Shaping a nanobody against a gamma-glutamylcyclotransferase family protein

The starting design is a nanobody (VHH) of 121 residues that sits against strands and loops of its target, a gamma-glutamylcyclotransferase family protein from Paenisporosarcina. All structures and binding effects described here are computed, and none has been measured.

Target sequence: MNLFVYGTLLRGESNHHVMDGATLLYTGGMLQAKMYDTGKGYPAIELSMGSTIVGDIYEIPDHMWLNLDDLEGYTGNPTTDLYSREFVKVQTLDGLVEAVVYTVCDESMKLYEIPSGDWTNYRQSK

Starting nanobody: QVQLQESGGGLVQPGGSLRLSCAASGRIIGILFSSWFRQAPGKEREFVATATGDGSNTFYADSVQGRFTVSRDNAKNTVYLQMNSLKPEDTAVYYCAIYVYVTDDNLRLYWGQGTQVTVSS

Here is the predicted structure of the unmutated complex.
Amino acid sequence: MNLFVYGTLLRGESNHHVMDGATLLYTGGMLQAKMYDTGKGYPAIELSMGSTIVGDIYEIPDHMWLNLDDLEGYTGNPTTDLYSREFVKVQTLDGLVEAVVYTVCDESMKLYEIPSGDWTNYRQSK
Amino acid sequence: QVQLQESGGGLVQPGGSLRLSCAASGRIIGILFSSWFRQAPGKEREFVATATGDGSNTFYADSVQGRFTVSRDNAKNTVYLQMNSLKPEDTAVYYCAIYVYVTDDNLRLYWGQGTQVTVSS
Repeated sequence: MNLFVYGTLLRGESNHHVMDGATLLYTGGMLQAKMYDTGKGYPAIELSMGSTIVGDIYEIPDHMWLNLDDLEGYTGNPTTDLYSREFVKVQTLDGLVEAVVYTVCDESMKLYEIPSGDWTNYRQSK
Repeated sequence: QVQLQESGGGLVQPGGSLRLSCAASGRIIGILFSSWFRQAPGKEREFVATATGDGSNTFYADSVQGRFTVSRDNAKNTVYLQMNSLKPEDTAVYYCAIYVYVTDDNLRLYWGQGTQVTVSS
């Protein structure tokens, strides 16, 4: 199952080591979404037709999903979860690719919009 | 550090044409995607068109299909939006968004500052 990553799991970001054992399929996928700075050192997104974000796509072995869900604060309980899981189609060089993405669940995480949709560039410019 | 220069906007009558340009300058190895968005006053920004880096795949919003065409000049690192059969509802600030390689493995997404297109009878 594929994962679209846009934040701290990206190459060169603080949690990238969690991706050890996954296969990088695409560097540079585009998803229509708004990106927010959570104020806690990581971003969150909300799917939206009027904005675009950038990230990478990995193929995730079944055994890694528990660790990813734990990192993202996803249990399947929307009253306590930080992020939700959603199925999306990501634009790539080879067309649309199906992936899972972690989207905002806790509305308090939508602190400040990142208009560029590029977490690494935003973080490096701070 | 990449900069985008948009140009080609202006005032045009309904049925007219404009060609927008988005020139990328700075240290660039190549363009992966190019997209155009637009925002009318008081409305949310909306998608217009996108093309992949080699131009082999293009996608258009329904409202512009058949009237707008994306193209590129790789020698100039410039992306174009040809807008034909313009209508008053095409009036907006148009933004380019370009996903570029700044090194072999370093991809960045840059936005232009926008160019005004006004279609007025």

Numbering runs sequentially along each chain and follows no antibody scheme. Target residues are always marked as such, and all others belong to the nanobody.

In CDR1, L32 and F33 cover target G28, M30 and Q91 to L93. In CDR3, Y99 and L107 to L109 span target T27, G28, M30, V54, D118, T120, N121 and Q124. From the framework, F37, R45 and W111 meet target G50 to T52 and S116. Each variant is made from and compared with the template, the best design so far, which begins as this one.

What does F33Q do in CDR1, where the phenylalanine rests on target M30, Q91 and T92? The mutation is predicted to be severely damaging, and the variant cannot be placed reliably on the target. A polar amide is probably a poor partner for the methionine that the ring covers.

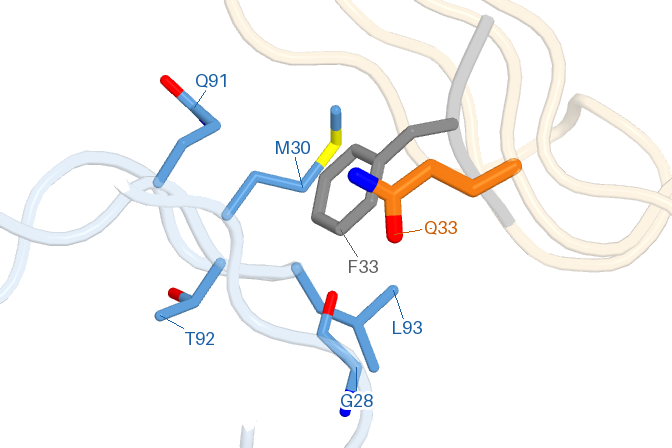
F33Q beside target M30, Q91, T92 and L93, with the old side chain in gray, the new one in orange and target residues in blue. In every panel, a dashed line is a polar contact in that particular model; the text goes by what most predictions agree on, which may be fewer bonds.

What happens when L32I is paired with R108Q? L32 touches target G28 and L93, while R108 in CDR3 lies against target T120 and N121 and hydrogen bonds to target Q124. The variant underperforms in silico, and its placement is uncertain. Isoleucine branches closer to the backbone and glutamine gives up reach and charge, so either could be responsible.

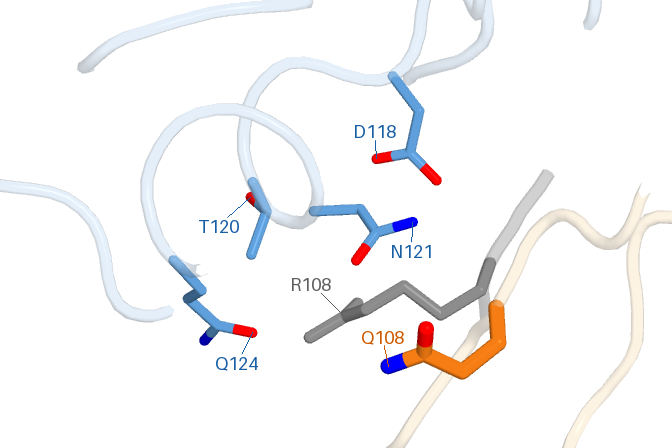
R108Q near target D118, T120, N121 and Q124.

How do L32Y and R108Y fare, replacing that leucine on target G28 and L93 and that arginine on target T120, N121 and Q124? This is a much poorer predicted binder, with no dependable binding mode. Rigid rings may fit badly where more flexible chains sit, though the two effects cannot be separated.

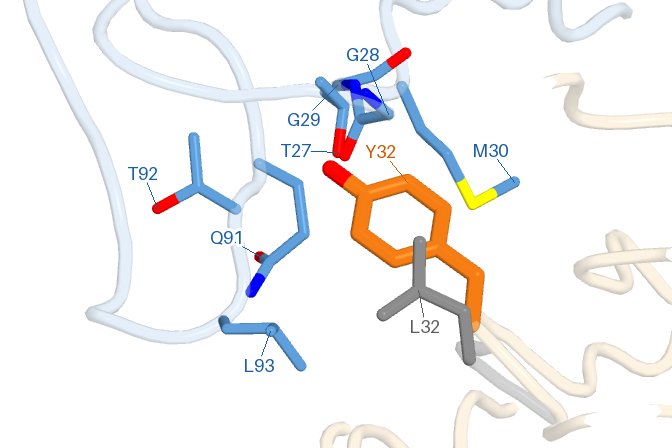
L32Y, laid onto the earlier design's pose, near target T27 to M30 and L93.

And L32F with R108D, at the same contacts with target G28 and L93 and target T120 to Q124? The pair is predicted to impair binding greatly, and no clear complex emerges. Aspartate would put a short, negative side chain near target D118, a plausible cost, but the added bulk at 32 may also matter.

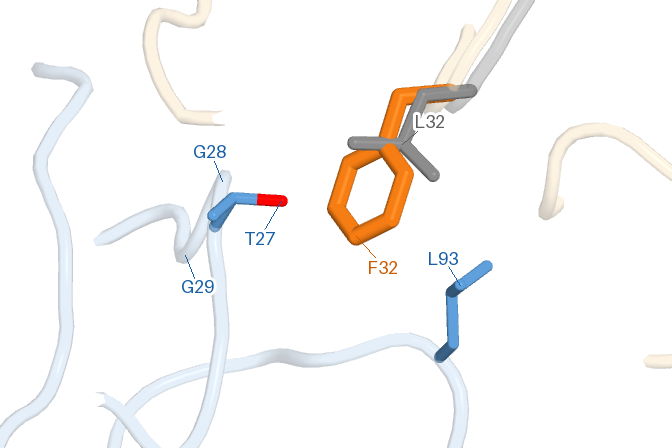
L32F, laid onto the earlier design's pose, near target T27, G28, G29 and L93.

What comes of combining I29L in CDR1 with L107Q in CDR3? I29 makes no consistent contact with the target, and L107 leans on target T27. The variant outperforms the template in silico and replaces it, so both mutations carry forward. L29 stays off the interface, while Q107 still touches target T27 and now hydrogen bonds to both its side chain and its backbone. R108 loses target T120. An amide suits a threonine hydroxyl, making Q107 the likelier contributor, although neither mutation is tested alone.

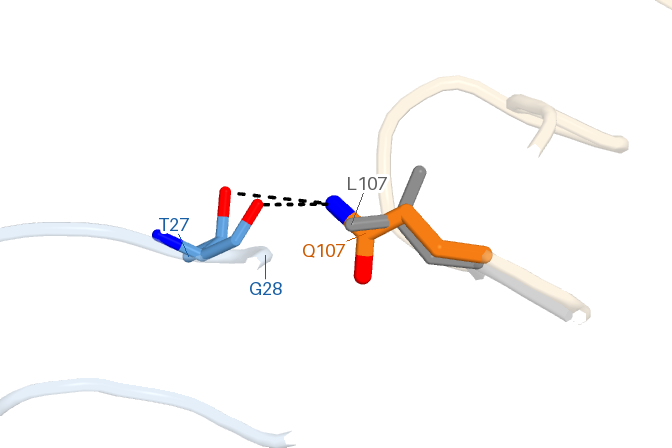
L107Q beside target T27 and G28.

What about L32F together with F33I? In this template L32 only grazes target G28 and L93, and F33 covers target M30 and Q91 to L93. The result is a poorer predicted binder. F32 lies against target T27, G28 and L93, while I33 touches target G29, M30 and T92 but misses target Q91 and L93. The ring at 32 may not make up for what is lost at 33.

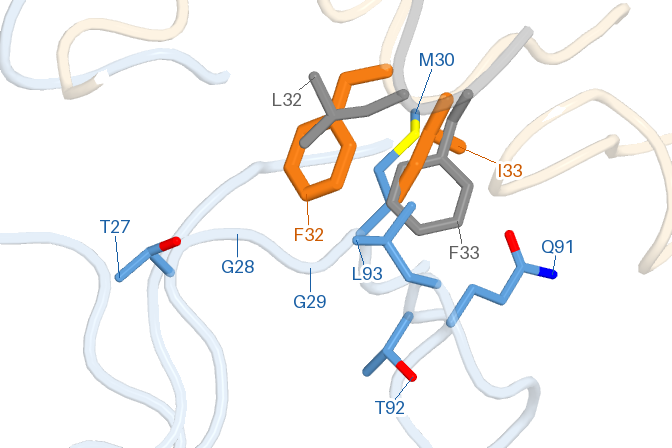
F33I and L32F among target T27 to M30 and Q91 to L93.

How does the design respond to L109F in CDR3, where leucine touches target V54 and hydrogen bonds through its own backbone to target D118? It underperforms badly in silico and has no trustworthy placement. The ring may be too large for this spot and could pull the backbone away from the aspartate.

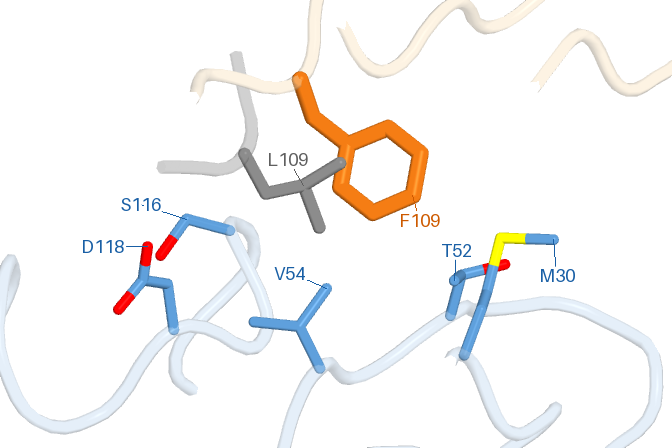
L109F near target M30, T52, V54, S116 and D118.

What does F33T make of the phenylalanine's place on target M30 and Q91 to L93? It is predicted to impair binding. T33 reaches only target M30. In CDR2, T50 and T52 gain hydrogen bonds to target Q91 and the backbone of target T92, respectively, while Q107 loses its bond to the backbone of target T27. The new bonds apparently do not repay the lost nonpolar cover.

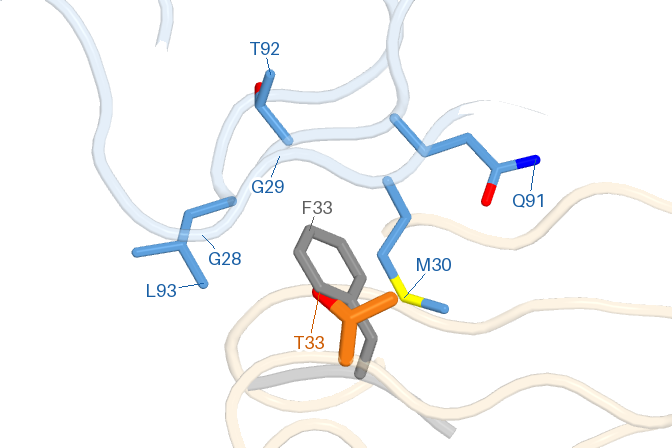
F33T near target G28 to M30 and Q91 to L93.

What follows from L109I, an isomer of the leucine that meets target V54 and D118? Even this mutation is predicted to be highly damaging, leaving the binding mode unresolved. Size and hydrophobicity are unchanged, so the site probably depends on leucine's shape, or on a backbone conformation that isoleucine's branching disturbs.

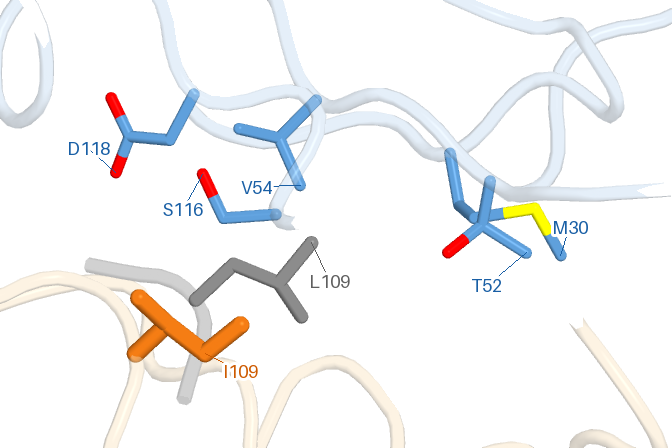
L109I near target M30, T52, V54, S116 and D118.

What is the effect of S56Y in CDR2, where serine just brushes target L93? It is predicted to be tolerated, with no real gain, and the template stays. Y56 forms no lasting contact, so its ring probably faces solvent.

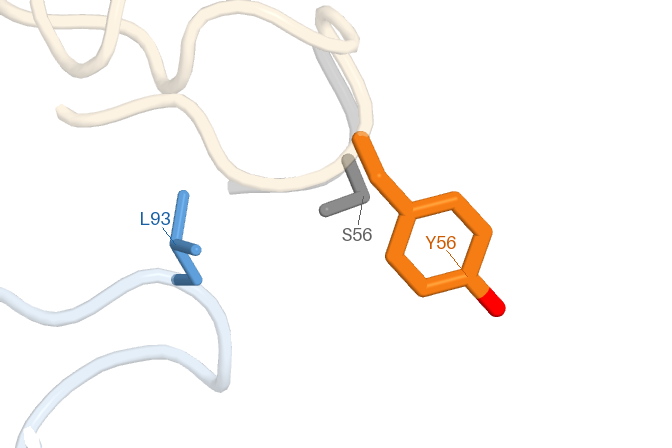
S56Y with target L93.

What does Y99L do in CDR3, where tyrosine lies over target G28, M30 and V54? The variant is a far better predicted binder and becomes the template. L99 keeps the same partners, L109 adds target M30 and T52, and R108 regains target T120. The hydrogen bonds from Q107 to the backbone of target T27 and from R108 to target Q124 disappear. A smaller, wholly nonpolar side chain probably lets CDR3 settle closer to this hydrophobic patch, outweighing those losses.

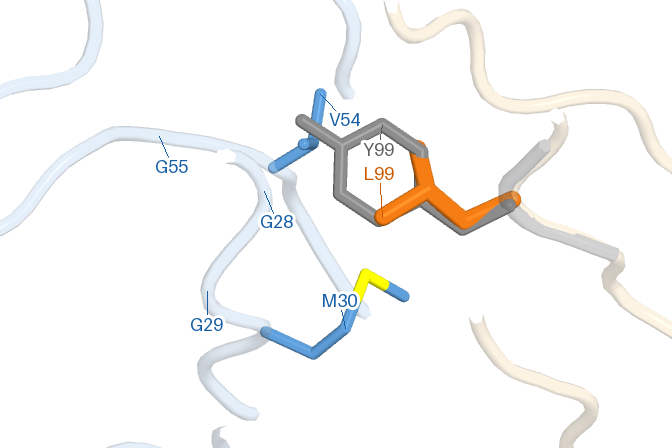
Y99L near target G28, G29, M30, V54 and G55.

How does L109E fare, now that the leucine touches target M30 and T52 to V54 and retains its backbone bond to target D118? It is predicted to impair binding severely, and the nanobody finds no settled position. Beyond losing leucine's shape, the mutation would probably bury a negative charge on a largely nonpolar surface near an aspartate.

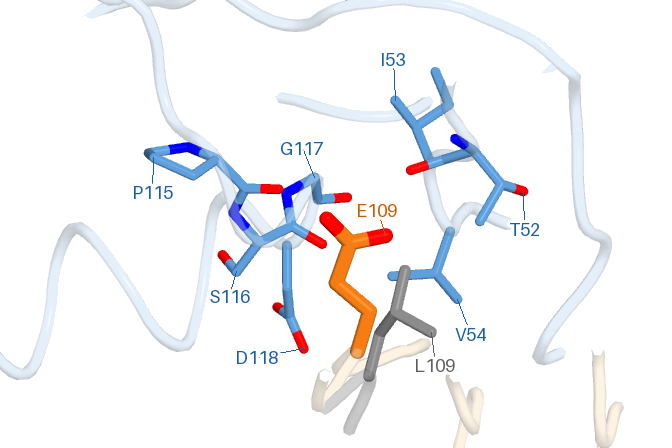
L109E, laid onto the earlier design's pose, near target T52 to V54 and P115 to D118.

And Y110D, at a CDR3 tyrosine that only skims target N121? The variant underperforms in silico. D110 skims the same residue, L109 gains side-chain contact with target D118, and R108 loses target T120. These small shifts do not clearly explain the decline.

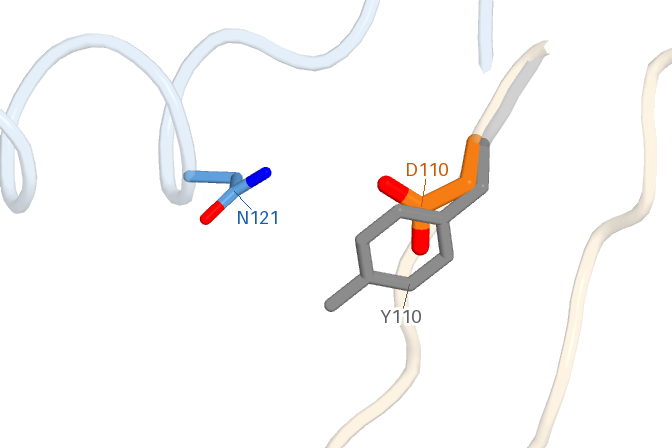
Y110D with target N121.

What happens with F33L, at the ring covering target M30 and Q91 to L93? The mutation is predicted to be advantageous and joins the template. L33 holds target M30, Q91 and T92 and trades target L93 for target G29. N57 in CDR2 reaches target G95, although L109 loses target M30 and W111 loses a hydrogen bond to the backbone of target P115. Leucine stays nonpolar, unlike glutamine, reaches farther than threonine, and may nestle against these strands more easily than a flat ring.

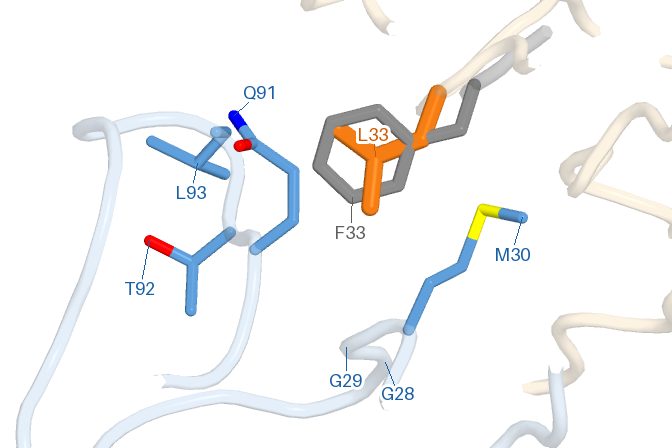
F33L near target G28 to M30 and Q91 to L93.

What does Y101L change in CDR3, where tyrosine makes only glancing contact with target L93? Predicted binding is essentially unchanged, and the mutation is not kept. L101 has no regular partner on the target, and L32 loses target G28. This position seems peripheral.

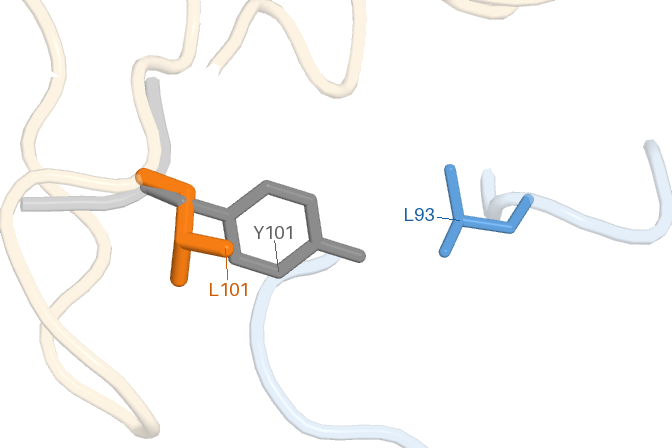
Y101L with target L93.

What about A97K at the base of CDR3, where alanine lightly touches target M30 and T52? This is a far poorer predicted binder, and no reliable arrangement is found. Alanine's slight contact may conceal a tight space, with no room for a long, charged chain.

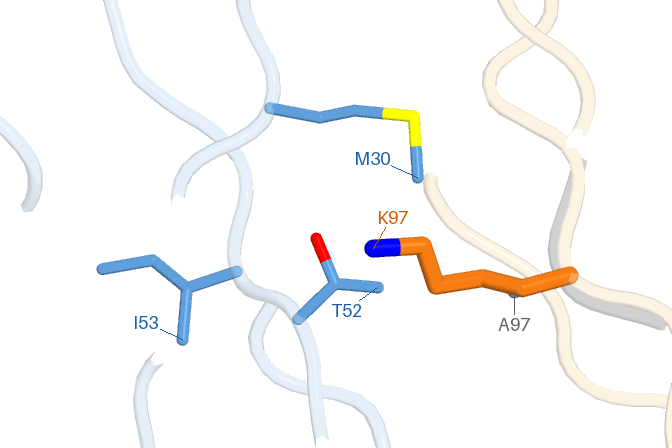
A97K, laid onto the earlier design's pose, near target M30, T52 and I53.

How do Q107L and L109W act together? Q107 now hydrogen bonds to target R11 and touches target T27, while L109 lies on target T52 to V54 with its backbone bonded to target D118. The pair is predicted to be very damaging, and the complex is left undefined. Tryptophan is suspect, given the other replacements at 109, but leucine at 107 also cannot make the amide's hydrogen bond.

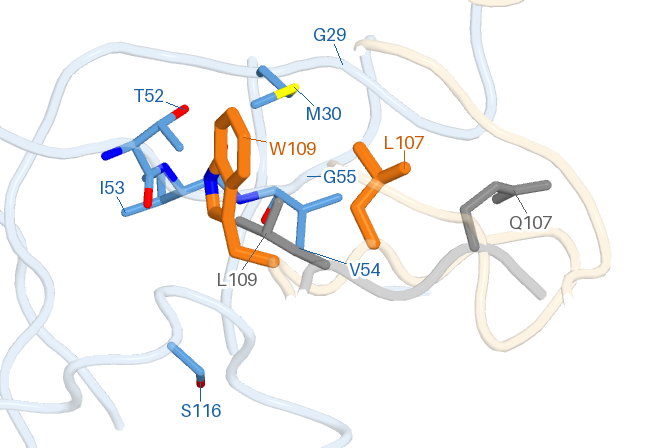
L109W and Q107L, laid onto the earlier design's pose, near target G29, M30, T52 to G55 and S116.

What results from L99Y with Q107V, where L99 covers target G28 to M30 and V54 and Q107 engages target R11 and T27? The variant underperforms by a wide margin in silico. Neither new residue keeps a consistent contact, L33 loses target G29 and T92, and W111 loses target S51, suggesting that the nanobody has shifted. Tyrosine's bulk is a likely contributor, given the earlier comparison at 99, but valine's share is unknown.

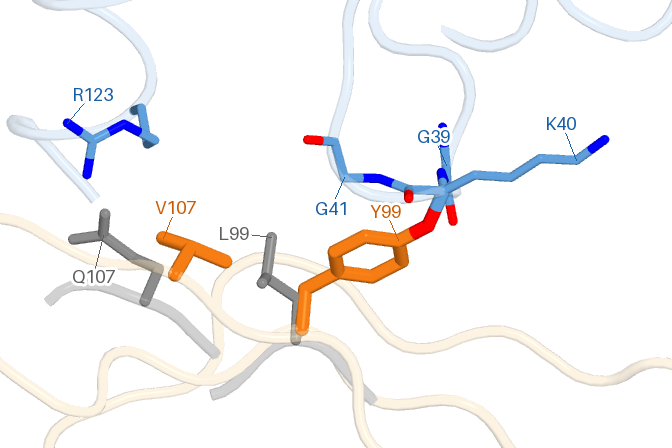
L99Y and Q107V, with the old binder laid onto the new pose, near target G39, K40, G41 and R123.

The best design overall carries I29L, F33L, Y99L and L107Q. It is a far better predicted binder than the start, and its interface is modelled with confidence.

Final nanobody: QVQLQESGGGLVQPGGSLRLSCAASGRILGILLSSWFRQAPGKEREFVATATGDGSNTFYADSVQGRFTVSRDNAKNTVYLQMNSLKPEDTAVYYCAILVYVTDDNQRLYWGQGTQVTVSS

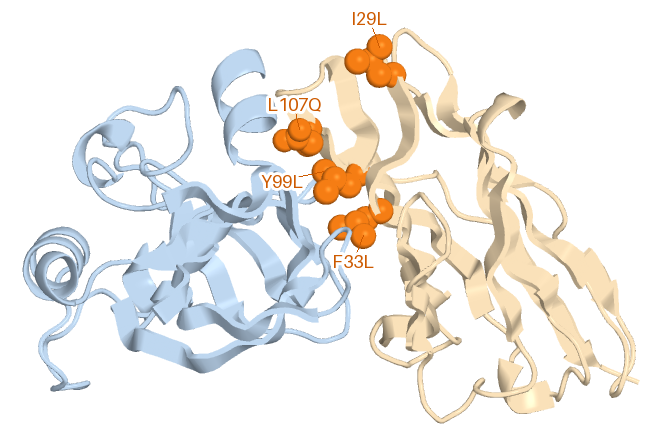
The final complex, with the target in pale blue, the nanobody in pale orange and side chains that differ from the start as orange spheres.

For this target, the predictions favor medium-sized nonpolar side chains over the strands around target M30 and V54. Leucine is preferred to an aromatic ring at 33 and 99, and to every alternative tried at 109, where the backbone also bonds to target D118. At the edge they favor glutamine at 107, beside target R11 and T27, and keeping L32 and R108, though these positions are only changed in pairs. Framework residues F37, R45, F47 and W111 complete the modelled interface around target Q32, M49 to T52 and S116, but are never varied.

The predictions argue against polar residues at 33, extra bulk, altered branching or negative charge at 109, lysine in place of the small A97, and aspartate at 110. The mutations tried at the peripheral positions 56 and 101 make little predicted difference.